# Mutating an antibody Fv against a DUF721 domain-containing protein

The starting design is an antibody Fv modelled against a DUF721 domain-containing protein from the Patescibacteria group. Every structure and effect on binding described here is a computed estimate, and none has been measured.

Target sequence: MTFSKIDDLVKNRMRERGYSRQIDAITVIKTTEVFFKSKFPSFYHKINPISFKNGVLRIASLSAPIASELKLHEKEIIKCINIKLEKEVIQKLNFIL

Starting design: VH: QVHLQQSGAELLRPGTSVKMSCKASGYTFTSYAIGWTKQRPGHGLEWIGDIDIKTGDTNYNEKFKGKATLTADKSSSTAYMQFSSLTSEDSAIYYCARSLIISGKTRITIYWGQGTSVTVSS VL: DIILTQDELSNPVTSGESVSISCRSSKSFGGFPLFQEINWFLQRPGQSPQLLIYLASLRHSGVSDRFSGSGSGTDFTLEISRVKAEDVGVYYCQQPLELPYTFGGGTKLEIK

Predicted starting complex, target first:
Amino acid sequence: MTFSKIDDLVKNRMRERGYSRQIDAITVIKTTEVFFKSKFPSFYHKINPISFKNGVLRIASLSAPIASELKLHEKEIIKCINIKLEKEVIQKLNFIL
Amino acid sequence: QVHLQQSGAELLRPGTSVKMSCKASGYTFTSYAIGWTKQRPGHGLEWIGDIDIKTGDTNYNEKFKGKATLTADKSSSTAYMQFSSLTSEDSAIYYCARSLIISGKTRITIYWGQGTSVTVSS
Amino acid sequence: DIILTQDELSNPVTSGESVSISCRSSKSFGGFPLFQEINWFLQRPGQSPQLLIYLASLRHSGVSDRFSGSGSGTDFTLEISRVKAEDVGVYYCQQPLELPYTFGGGTKLEIK
């Protein structure tokens, strides 16, 4: 690996970390709310994103059956919200009853 | 603002090669893939392939394997597509676009370049 | 390869009318309905394609609420209410589900 390639790799990692830190928790929460309202119009009011930290989105649920069903599709839900965020930001959902 | 600036129109002879460029700005170049799409009049849009800028990994539509070569230069934030052994069927507009990579597969394309017109005269 | 089939509109559309554009897939997009990965693009004359709808029904930022997408399985629809002159162009559906990624043949919208 040339010195030039090593320098490029370091610069790219620094830029990537900078961009990852530009999407704040408020944006993640609001984007998730809009997504839930769009995809789950009959029950979105029963599931509320409440916090986002260290890749974990915490979601309060008024319904254990709804939380259980959504947990079964966790990976796909994360994928869809990250697509809407235009960045892979969310890593895990944590449903709280 | 995300911007993709493509190289200018090309007029080429059959049997030659062409290398076109796509210069990216307004985002972290290595965080996304660059995809390429062909459009001939009356033939719609045809995906050629993409390149993950961070890893250098490429995916090609089987139809274009051996025909198209995708590369990138991280230092200049520029992606390239080279076509070899040109024929009249390669006359088209070629678009580059920024693709989002999710879990290695799911991709969405939002930001497109203006297109590069290639004409292969017989 | 997944083949996406789009029908032609039979006639130019009157400004202010609503129109539906269909896209049918040769392969069912199975699974949970929210995971229907069909995208819709508009290409206006002389312009690059622009994203309108992704995940079958989500509008991209800045896209008018006159555009809506629906469908699942093999049948997908783009609906345009109160058609305007700025809506003229070719509409493409696209699947990013399996390689090679494919587009529908396009549906041309013209206003009389």

The prefixes H: and L: mark the binder's heavy and light chains, and target residues have no prefix. Numbering runs sequentially along each chain and follows no antibody scheme.

The heavy chain gathers around Glu86, in a target loop. H:Arg98 forms a salt bridge with it, H:Tyr111 hydrogen-bonds to it, and H:Tyr32 bonds to its backbone. Nearby, H:Leu100 and H:Ile108 cover Ile83. The light chain lies along the target's helices, with L:Phe32 and L:Phe35 against His73, L:Glu37 paired with Lys79, and L:Ser57 bonded to Lys39. This design is the first reference, the best so far against which a mutant is judged.

## H:Ile110 to Asn

Swapped into the reference, H:Ile110 to Asn impairs predicted binding. The isoleucine, in CDR-H3, rests against Glu86. An amide could in principle bond to that glutamate, but the mutant cannot be placed reliably on the target, so its contacts offer no explanation.

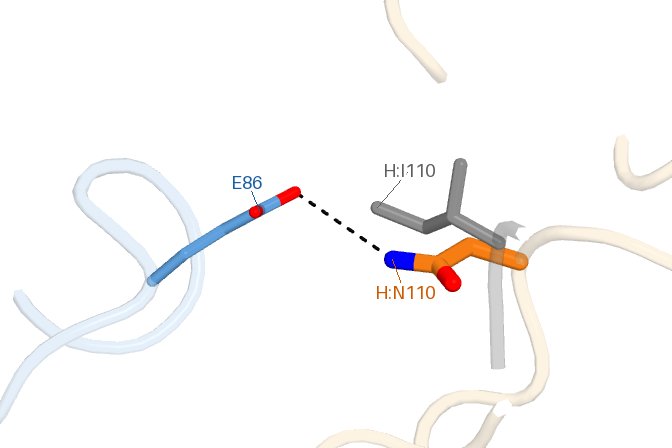
H:Ile110 to Asn beside Glu86, with the old side chain in gray, the new one in orange and the target in blue. In every panel, a dashed line is a polar contact in that particular model; a bond that most other predictions lack is treated as absent in the text.

## H:Ile102 to Tyr and L:Ser57 to Asn

As far as modelled binding goes, H:Ile102 to Tyr with L:Ser57 to Asn is detrimental. In the reference, the CDR-H3 isoleucine lies against Lys79 and Glu88, and the CDR-L2 serine bonds to Lys39. Both replacements are larger, but the mutant's position is uncertain, and this pair alone cannot show which is responsible.

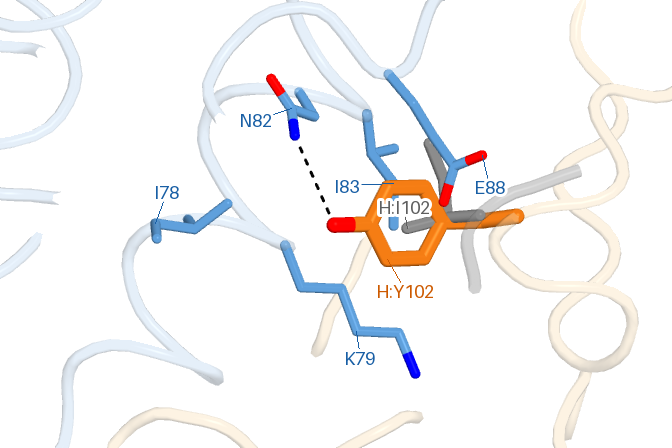
H:Ile102 to Tyr, with Ile78, Lys79, Asn82, Ile83 and Glu88.

## H:Ala33 to Gly and H:Ile108 to Val

With H:Ala33 to Gly and H:Ile108 to Val in place, the binder is predicted to outperform the reference. Neither alanine nor glycine at the CDR-H1 site keeps a steady contact, while the shorter valine in CDR-H3 still meets Ile83. Elsewhere, L:Phe35 gains Phe40 and L:Leu55 loses Ile83. Trimming the side chains may let the loops settle differently, though neither mutation can be credited alone. Both are carried forward.

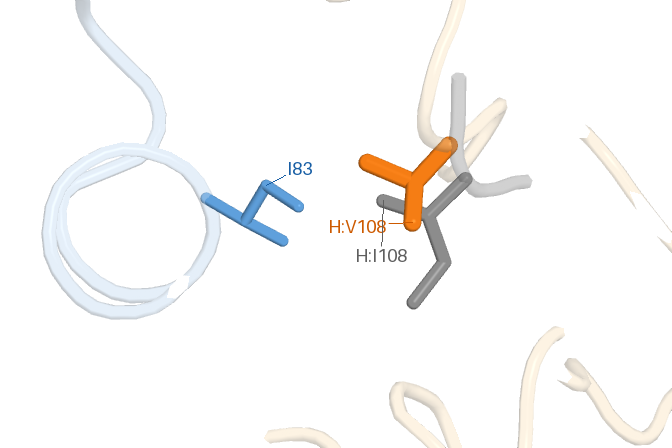
H:Ile108 to Val beside Ile83.

## H:Tyr32 to Thr and L:Tyr54 to Trp

Per the model, H:Tyr32 to Thr with L:Tyr54 to Trp probably lowers affinity sharply. The CDR-H1 tyrosine bonds to the Glu86 backbone, and the light-chain framework tyrosine leans on Ile83 and Lys84. Threonine may be too short or tryptophan too bulky, but no dependable arrangement emerges to support either idea.

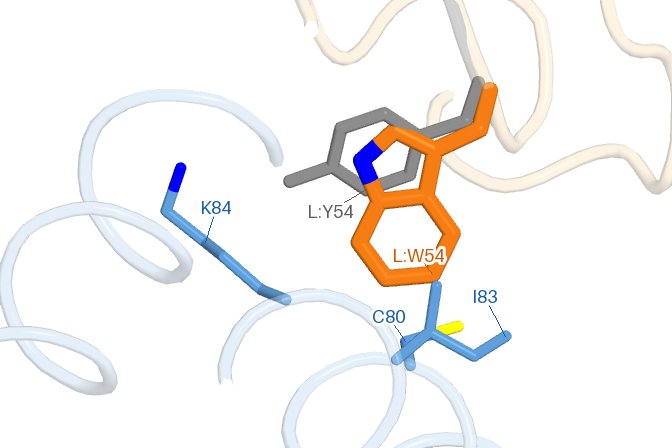
L:Tyr54 to Trp, overlaid on the reference pose, with Cys80, Ile83 and Lys84.

## H:Tyr32 to Thr and L:Leu58 to Met

Introduced together, H:Tyr32 to Thr and L:Leu58 to Met greatly impair predicted binding. They remove the tyrosine that bonds to Glu86 and put a more flexible chain where the CDR-L2 leucine meets the target's Phe35 and Lys39. The mutant's placement is unclear. Threonine is common to this large loss and the previous one, which makes it a suspect without isolating it.

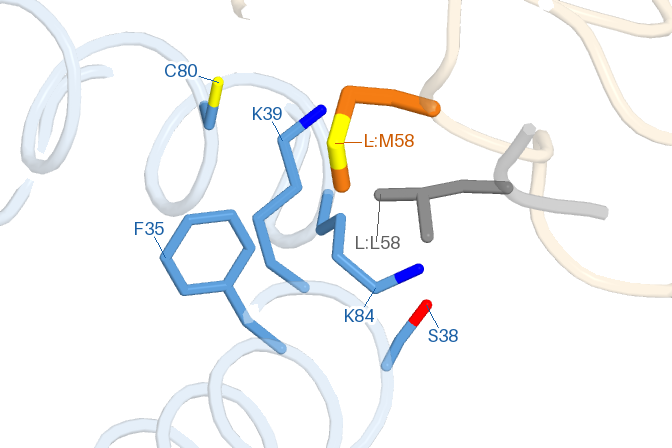
L:Leu58 to Met, with the target's Phe35, Ser38, Lys39, Cys80 and Lys84.

## H:Ile102 to Tyr

For computed binding, H:Ile102 to Tyr alone is highly detrimental. The isoleucine now sits among Lys79, Asn82 and Glu88, and the mutant has no well-defined binding position. The site seems to suit a compact, branched side chain better than a long aromatic one.

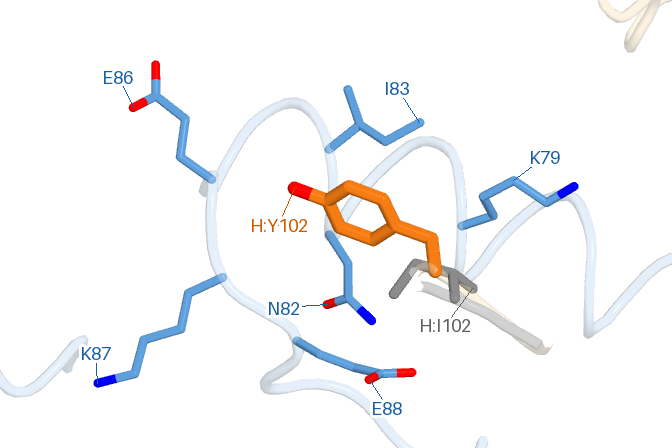
H:Ile102 to Tyr, with Lys79, Asn82, Ile83, Glu86, Lys87 and Glu88.

## H:Ile110 to Asn in the current reference

With H:Ile110 to Asn in place, the binder is expected to outperform the reference. Asparagine only grazes Glu86, where isoleucine rests against it, but its neighbours rearrange. H:Tyr32 moves its hydrogen bond from the backbone of Glu86 to the side chain, and H:Tyr111 lets go. H:Ile102 trades Lys79 for Ile83 and Lys87.

The same mutation is unfavorable in the starting design, so its effect appears to depend on H:Gly33, H:Val108 or both. It joins the reference.

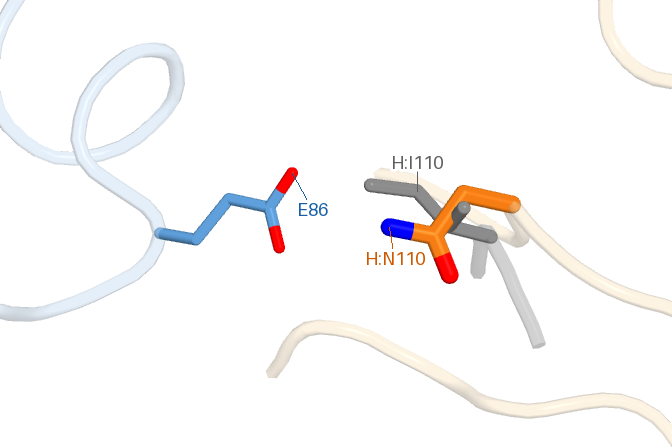
H:Ile110 to Asn beside Glu86.

## H:Tyr32 to Leu

According to the model, H:Tyr32 to Leu probably lowers affinity a great deal. Tyrosine both presses against Glu86 and hydrogen-bonds to it, whereas leucine has no hydroxyl and scarcely reaches it. H:Asn110 picks up a bond to Glu86, but the H:Ser103 backbone loses its bond to Glu88. As the threonine mutants also suggest, tyrosine's reach and hydroxyl seem hard to replace.

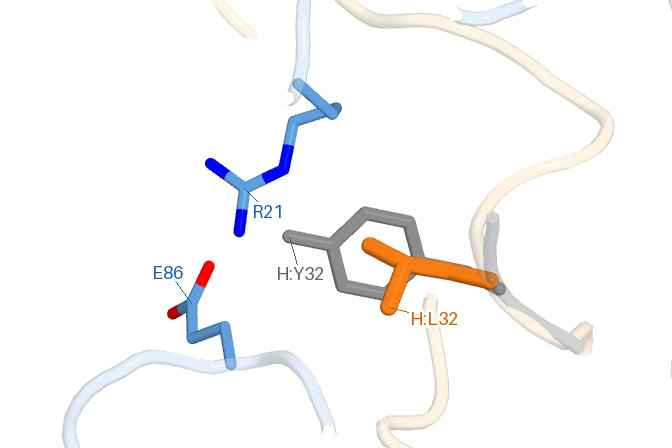
H:Tyr32 to Leu, with Arg21 and Glu86.

## H:Ser31 to Pro

Swapped into the reference, H:Ser31 to Pro weakens modelled binding. This CDR-H1 serine only brushes Arg21, and proline makes no lasting contact. Next door, H:Tyr32 slips back from the side chain of Glu86 to its backbone. Proline's rigid ring may distort the loop, at a cost that new contacts from H:Ile102 to Lys79 and H:Asn110 to Glu86 do not repay.

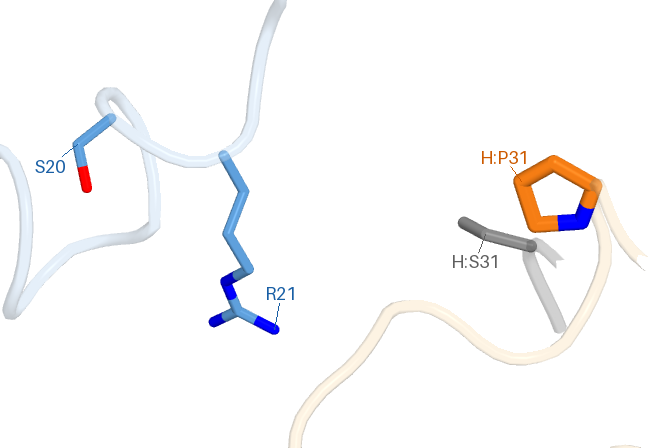
H:Ser31 to Pro, with Ser20 and Arg21.

## H:Arg98 to Ser and L:Glu37 to Asp

As far as predicted binding goes, H:Arg98 to Ser with L:Glu37 to Asp is severely detrimental. Both original residues form salt bridges, the CDR-H3 arginine with Glu86 and the CDR-L1 glutamate with Lys79. Serine has no charge and aspartate has less reach, so either bridge could be the cause. The mutant cannot be positioned with any certainty.

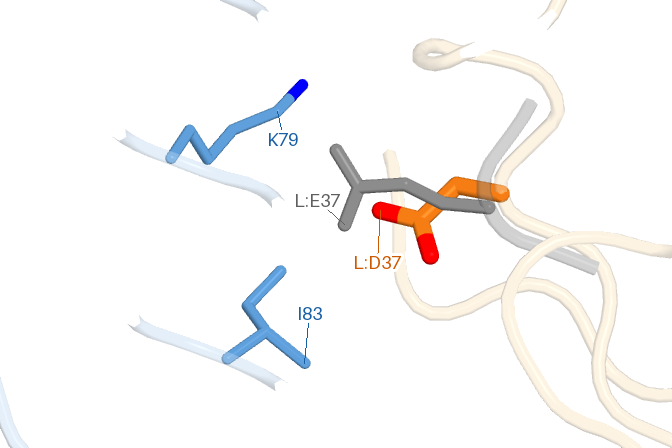
L:Glu37 to Asp, overlaid on the reference pose, with Lys79 and Ile83.

## L:Leu34 to Ile

Carrying L:Leu34 to Ile, the binder outperforms the reference in the prediction. The CDR-L1 leucine contacts Phe40 and bonds to Lys39 through its backbone. Isoleucine nestles against the target's Phe35, Lys39, Phe40, Glu76 and Ile77, so branching nearer the backbone seems to fit this partly hydrophobic patch better.

Nearby, L:Phe32 gains Phe40 and loses a backbone bond to Glu76, while L:Glu37 loses its packing against Lys79 and approaches the like-charged Glu76. The mutation is kept.

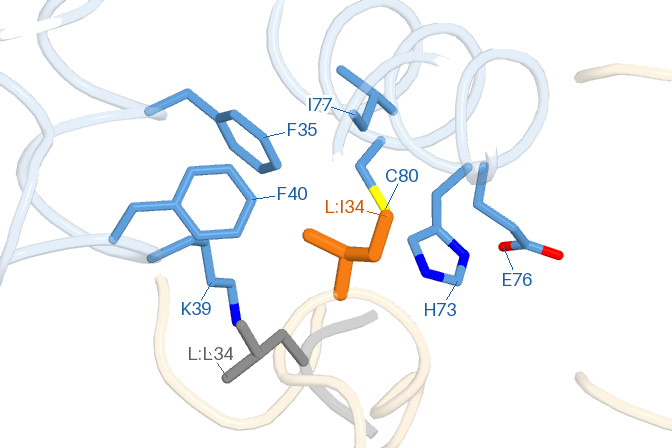
L:Leu34 to Ile, with the target's Phe35, Lys39, Phe40, His73, Glu76, Ile77 and Cys80.

## H:Arg107 to Thr

Per the model, H:Arg107 to Thr probably lowers affinity. This CDR-H3 arginine lies on Ile83 with its positive charge near Lys79. Threonine keeps the Ile83 contact and removes the apparent repulsion, so the contacts do not explain the loss.

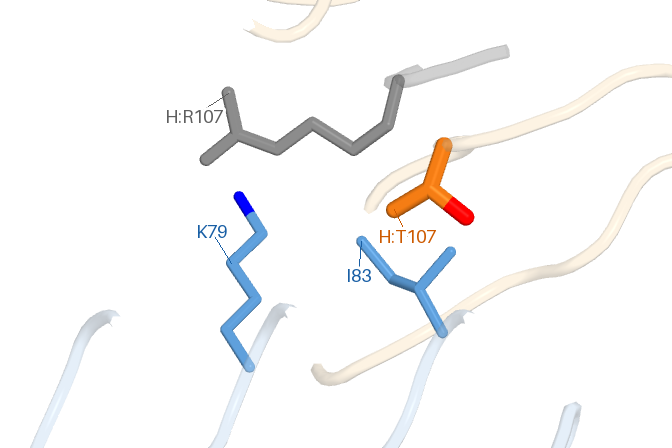
H:Arg107 to Thr, with Lys79 and Ile83.

## L:Pro33 to Ser

Placed in the reference, L:Pro33 to Ser impairs computed binding. Proline makes only glancing contact with Lys39, and serine has no steady partner. The loss comes even though L:Glu37 is no longer close to Glu76. Proline may matter chiefly by holding CDR-L1 in shape.

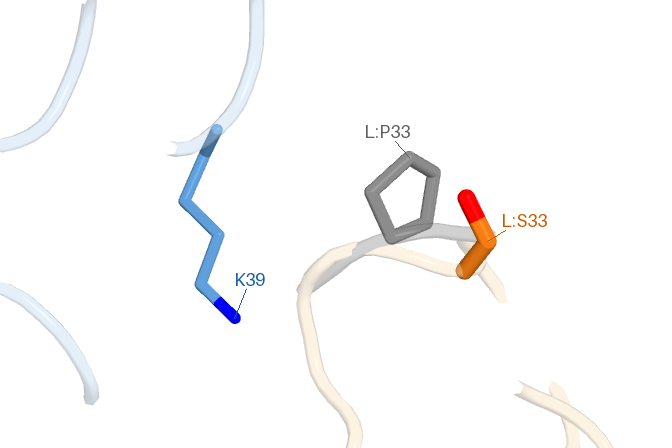
L:Pro33 to Ser beside Lys39.

## L:Phe32 to Gly

For modelled binding, L:Phe32 to Gly is strongly detrimental. The CDR-L1 ring rests against Phe40 and His73, and glycine leaves nothing to fill that space. The effect reaches the heavy chain, where H:Ile102 loses Asn82 and H:Ser103 loses its backbone bond to Glu88. The ring may therefore help seat the whole Fv.

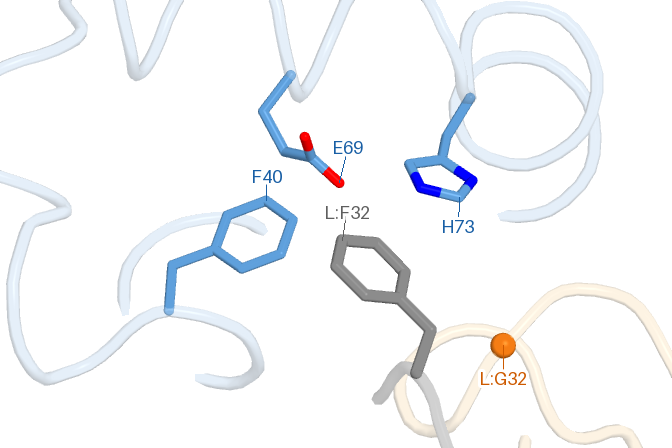
L:Phe32 to Gly, with Phe40, Glu69 and His73.

## L:Ser57 to Asn

With L:Ser57 to Asn in place, the binder is predicted to outperform the reference. Serine offers a hydrogen bond to Lys39. The longer asparagine keeps that bond, lies against the lysine and also bonds to the Ser38 backbone, which plausibly explains the gain. Its earlier pairing with H:Ile102 to Tyr may have hidden a benefit, although the background has also changed. The asparagine is carried forward.

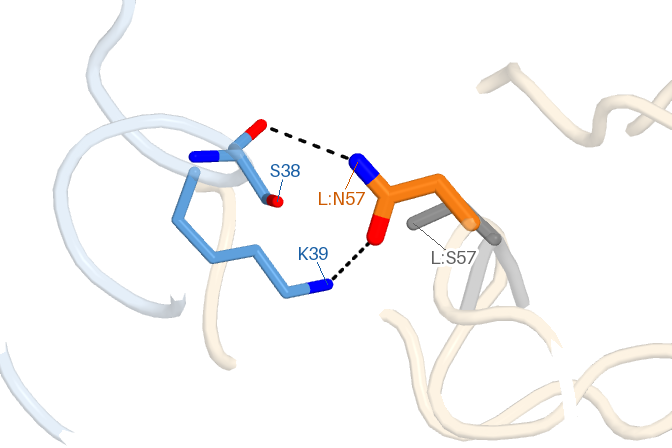
L:Ser57 to Asn, with Ser38 and Lys39.

## H:Ile102 to Tyr and H:Arg107 to Thr

By the model's estimate, H:Ile102 to Tyr with H:Arg107 to Thr probably lowers affinity steeply. Tyrosine retains Asn82 and Glu88 but exchanges Ile83 and Lys87 for Lys79. Threonine keeps Ile83 without the arginine's contact with Lys79, and L:Phe32 loses Leu70. Each mutation is unfavorable alone in an earlier reference, and combining them brings no rescue.

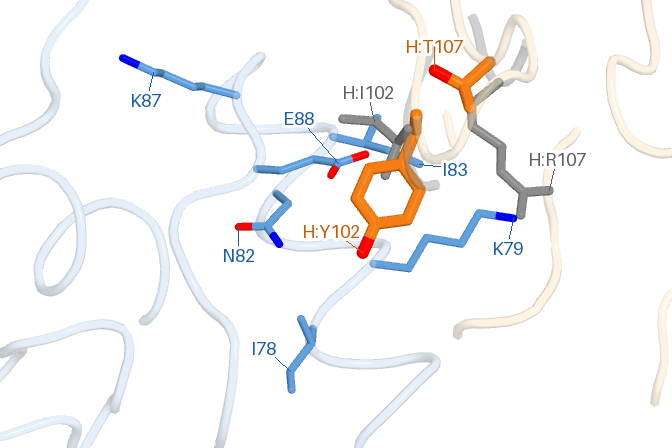
H:Ile102 to Tyr and H:Arg107 to Thr, with Ile78, Lys79, Asn82, Ile83, Lys87 and Glu88.

## L:Pro33 to Gln

Swapped into the reference, L:Pro33 to Gln impairs predicted binding. Proline now fits against Lys39 and Phe40, and glutamine holds neither. L:Ile34 gains a backbone bond to Lys39 but loses the target's Phe35 and Glu76, while L:Phe35 picks up the target's Phe35 and Phe40. This shuffle fits the idea that proline organizes the loop.

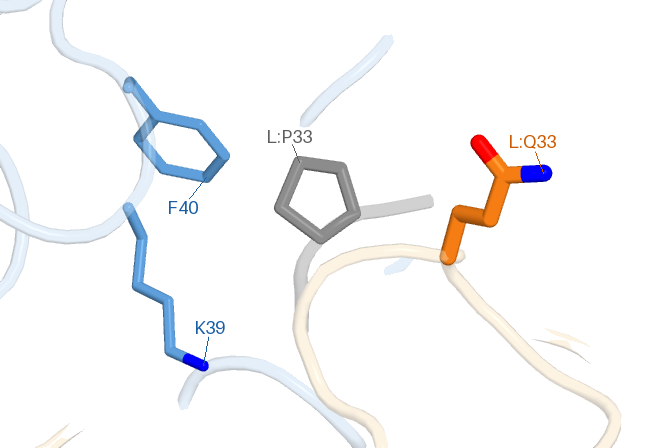
L:Pro33 to Gln, with Lys39 and Phe40.

## H:Arg107 to Thr and L:Pro33 to Ser

As far as expected binding goes, H:Arg107 to Thr with L:Pro33 to Ser is very detrimental. Threonine keeps Ile83 but not Lys79, and serine gives up Lys39 and Phe40. Despite new light-chain contacts with Lys39 and Cys80, H:Ile102 loses Ile83, L:Ile34 loses Glu76 and L:Phe35 loses His73. The costs seen separately for these mutations appear to accumulate.

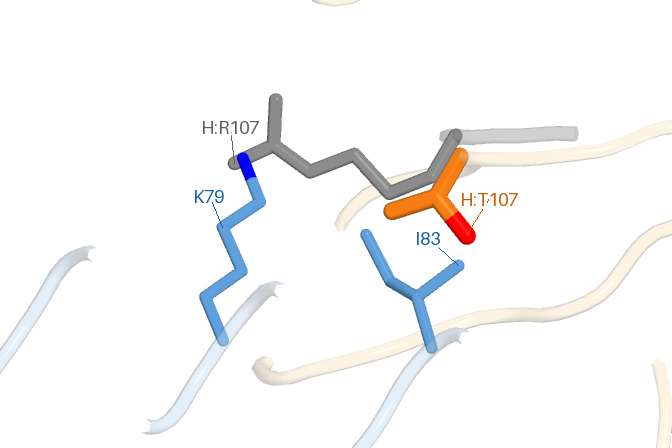
H:Arg107 to Thr, with Lys79 and Ile83.

## The resulting design

The best design combines H:Ala33 to Gly, H:Ile108 to Val, H:Ile110 to Asn, L:Leu34 to Ile and L:Ser57 to Asn. It is predicted to bind far better than the starting design, and its interface is modelled with confidence.

Final sequence: VH: QVHLQQSGAELLRPGTSVKMSCKASGYTFTSYGIGWTKQRPGHGLEWIGDIDIKTGDTNYNEKFKGKATLTADKSSSTAYMQFSSLTSEDSAIYYCARSLIISGKTRVTNYWGQGTSVTVSS VL: DIILTQDELSNPVTSGESVSISCRSSKSFGGFPIFQEINWFLQRPGQSPQLLIYLANLRHSGVSDRFSGSGSGTDFTLEISRVKAEDVGVYYCQQPLELPYTFGGGTKLEIK

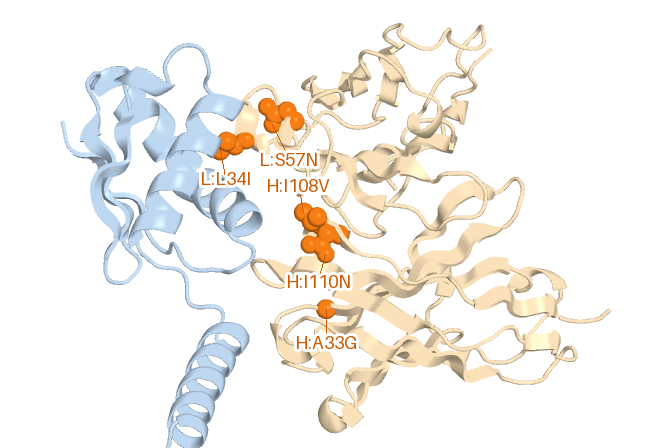
The whole complex, with the target in pale blue, the binder in pale orange and the side chains that differ from the start as orange spheres.

## What this target wants from a binder

Around Glu86, the predictions favor a tyrosine hydrogen bond from H:Tyr32 and a positive charge from H:Arg98, although the arginine is only tested together with L:Glu37, the partner of Lys79. Around Ile83, they favor aliphatic side chains such as H:Leu100 and H:Ile102, along with the long H:Arg107. The polar H:Asn110 is preferred with H:Gly33 and H:Val108 present, but not in the starting design.

Across Phe40, His73 and Ile77, the predictions favor a hydrophobic CDR-L1, with an aromatic ring at L:Phe32, a rigid L:Pro33 and a beta-branched L:Ile34. At Ser38 and Lys39, they prefer the amide of L:Asn57 to a shorter serine.

They argue against tyrosine in place of H:Ile102, proline in place of H:Ser31, and the loss of H:Tyr32, L:Phe32 or L:Pro33. They also disfavor trading H:Arg107 for threonine, despite the like charge nearby. The predicted gains come from modest changes in size, branching and polarity that leave these anchors in place.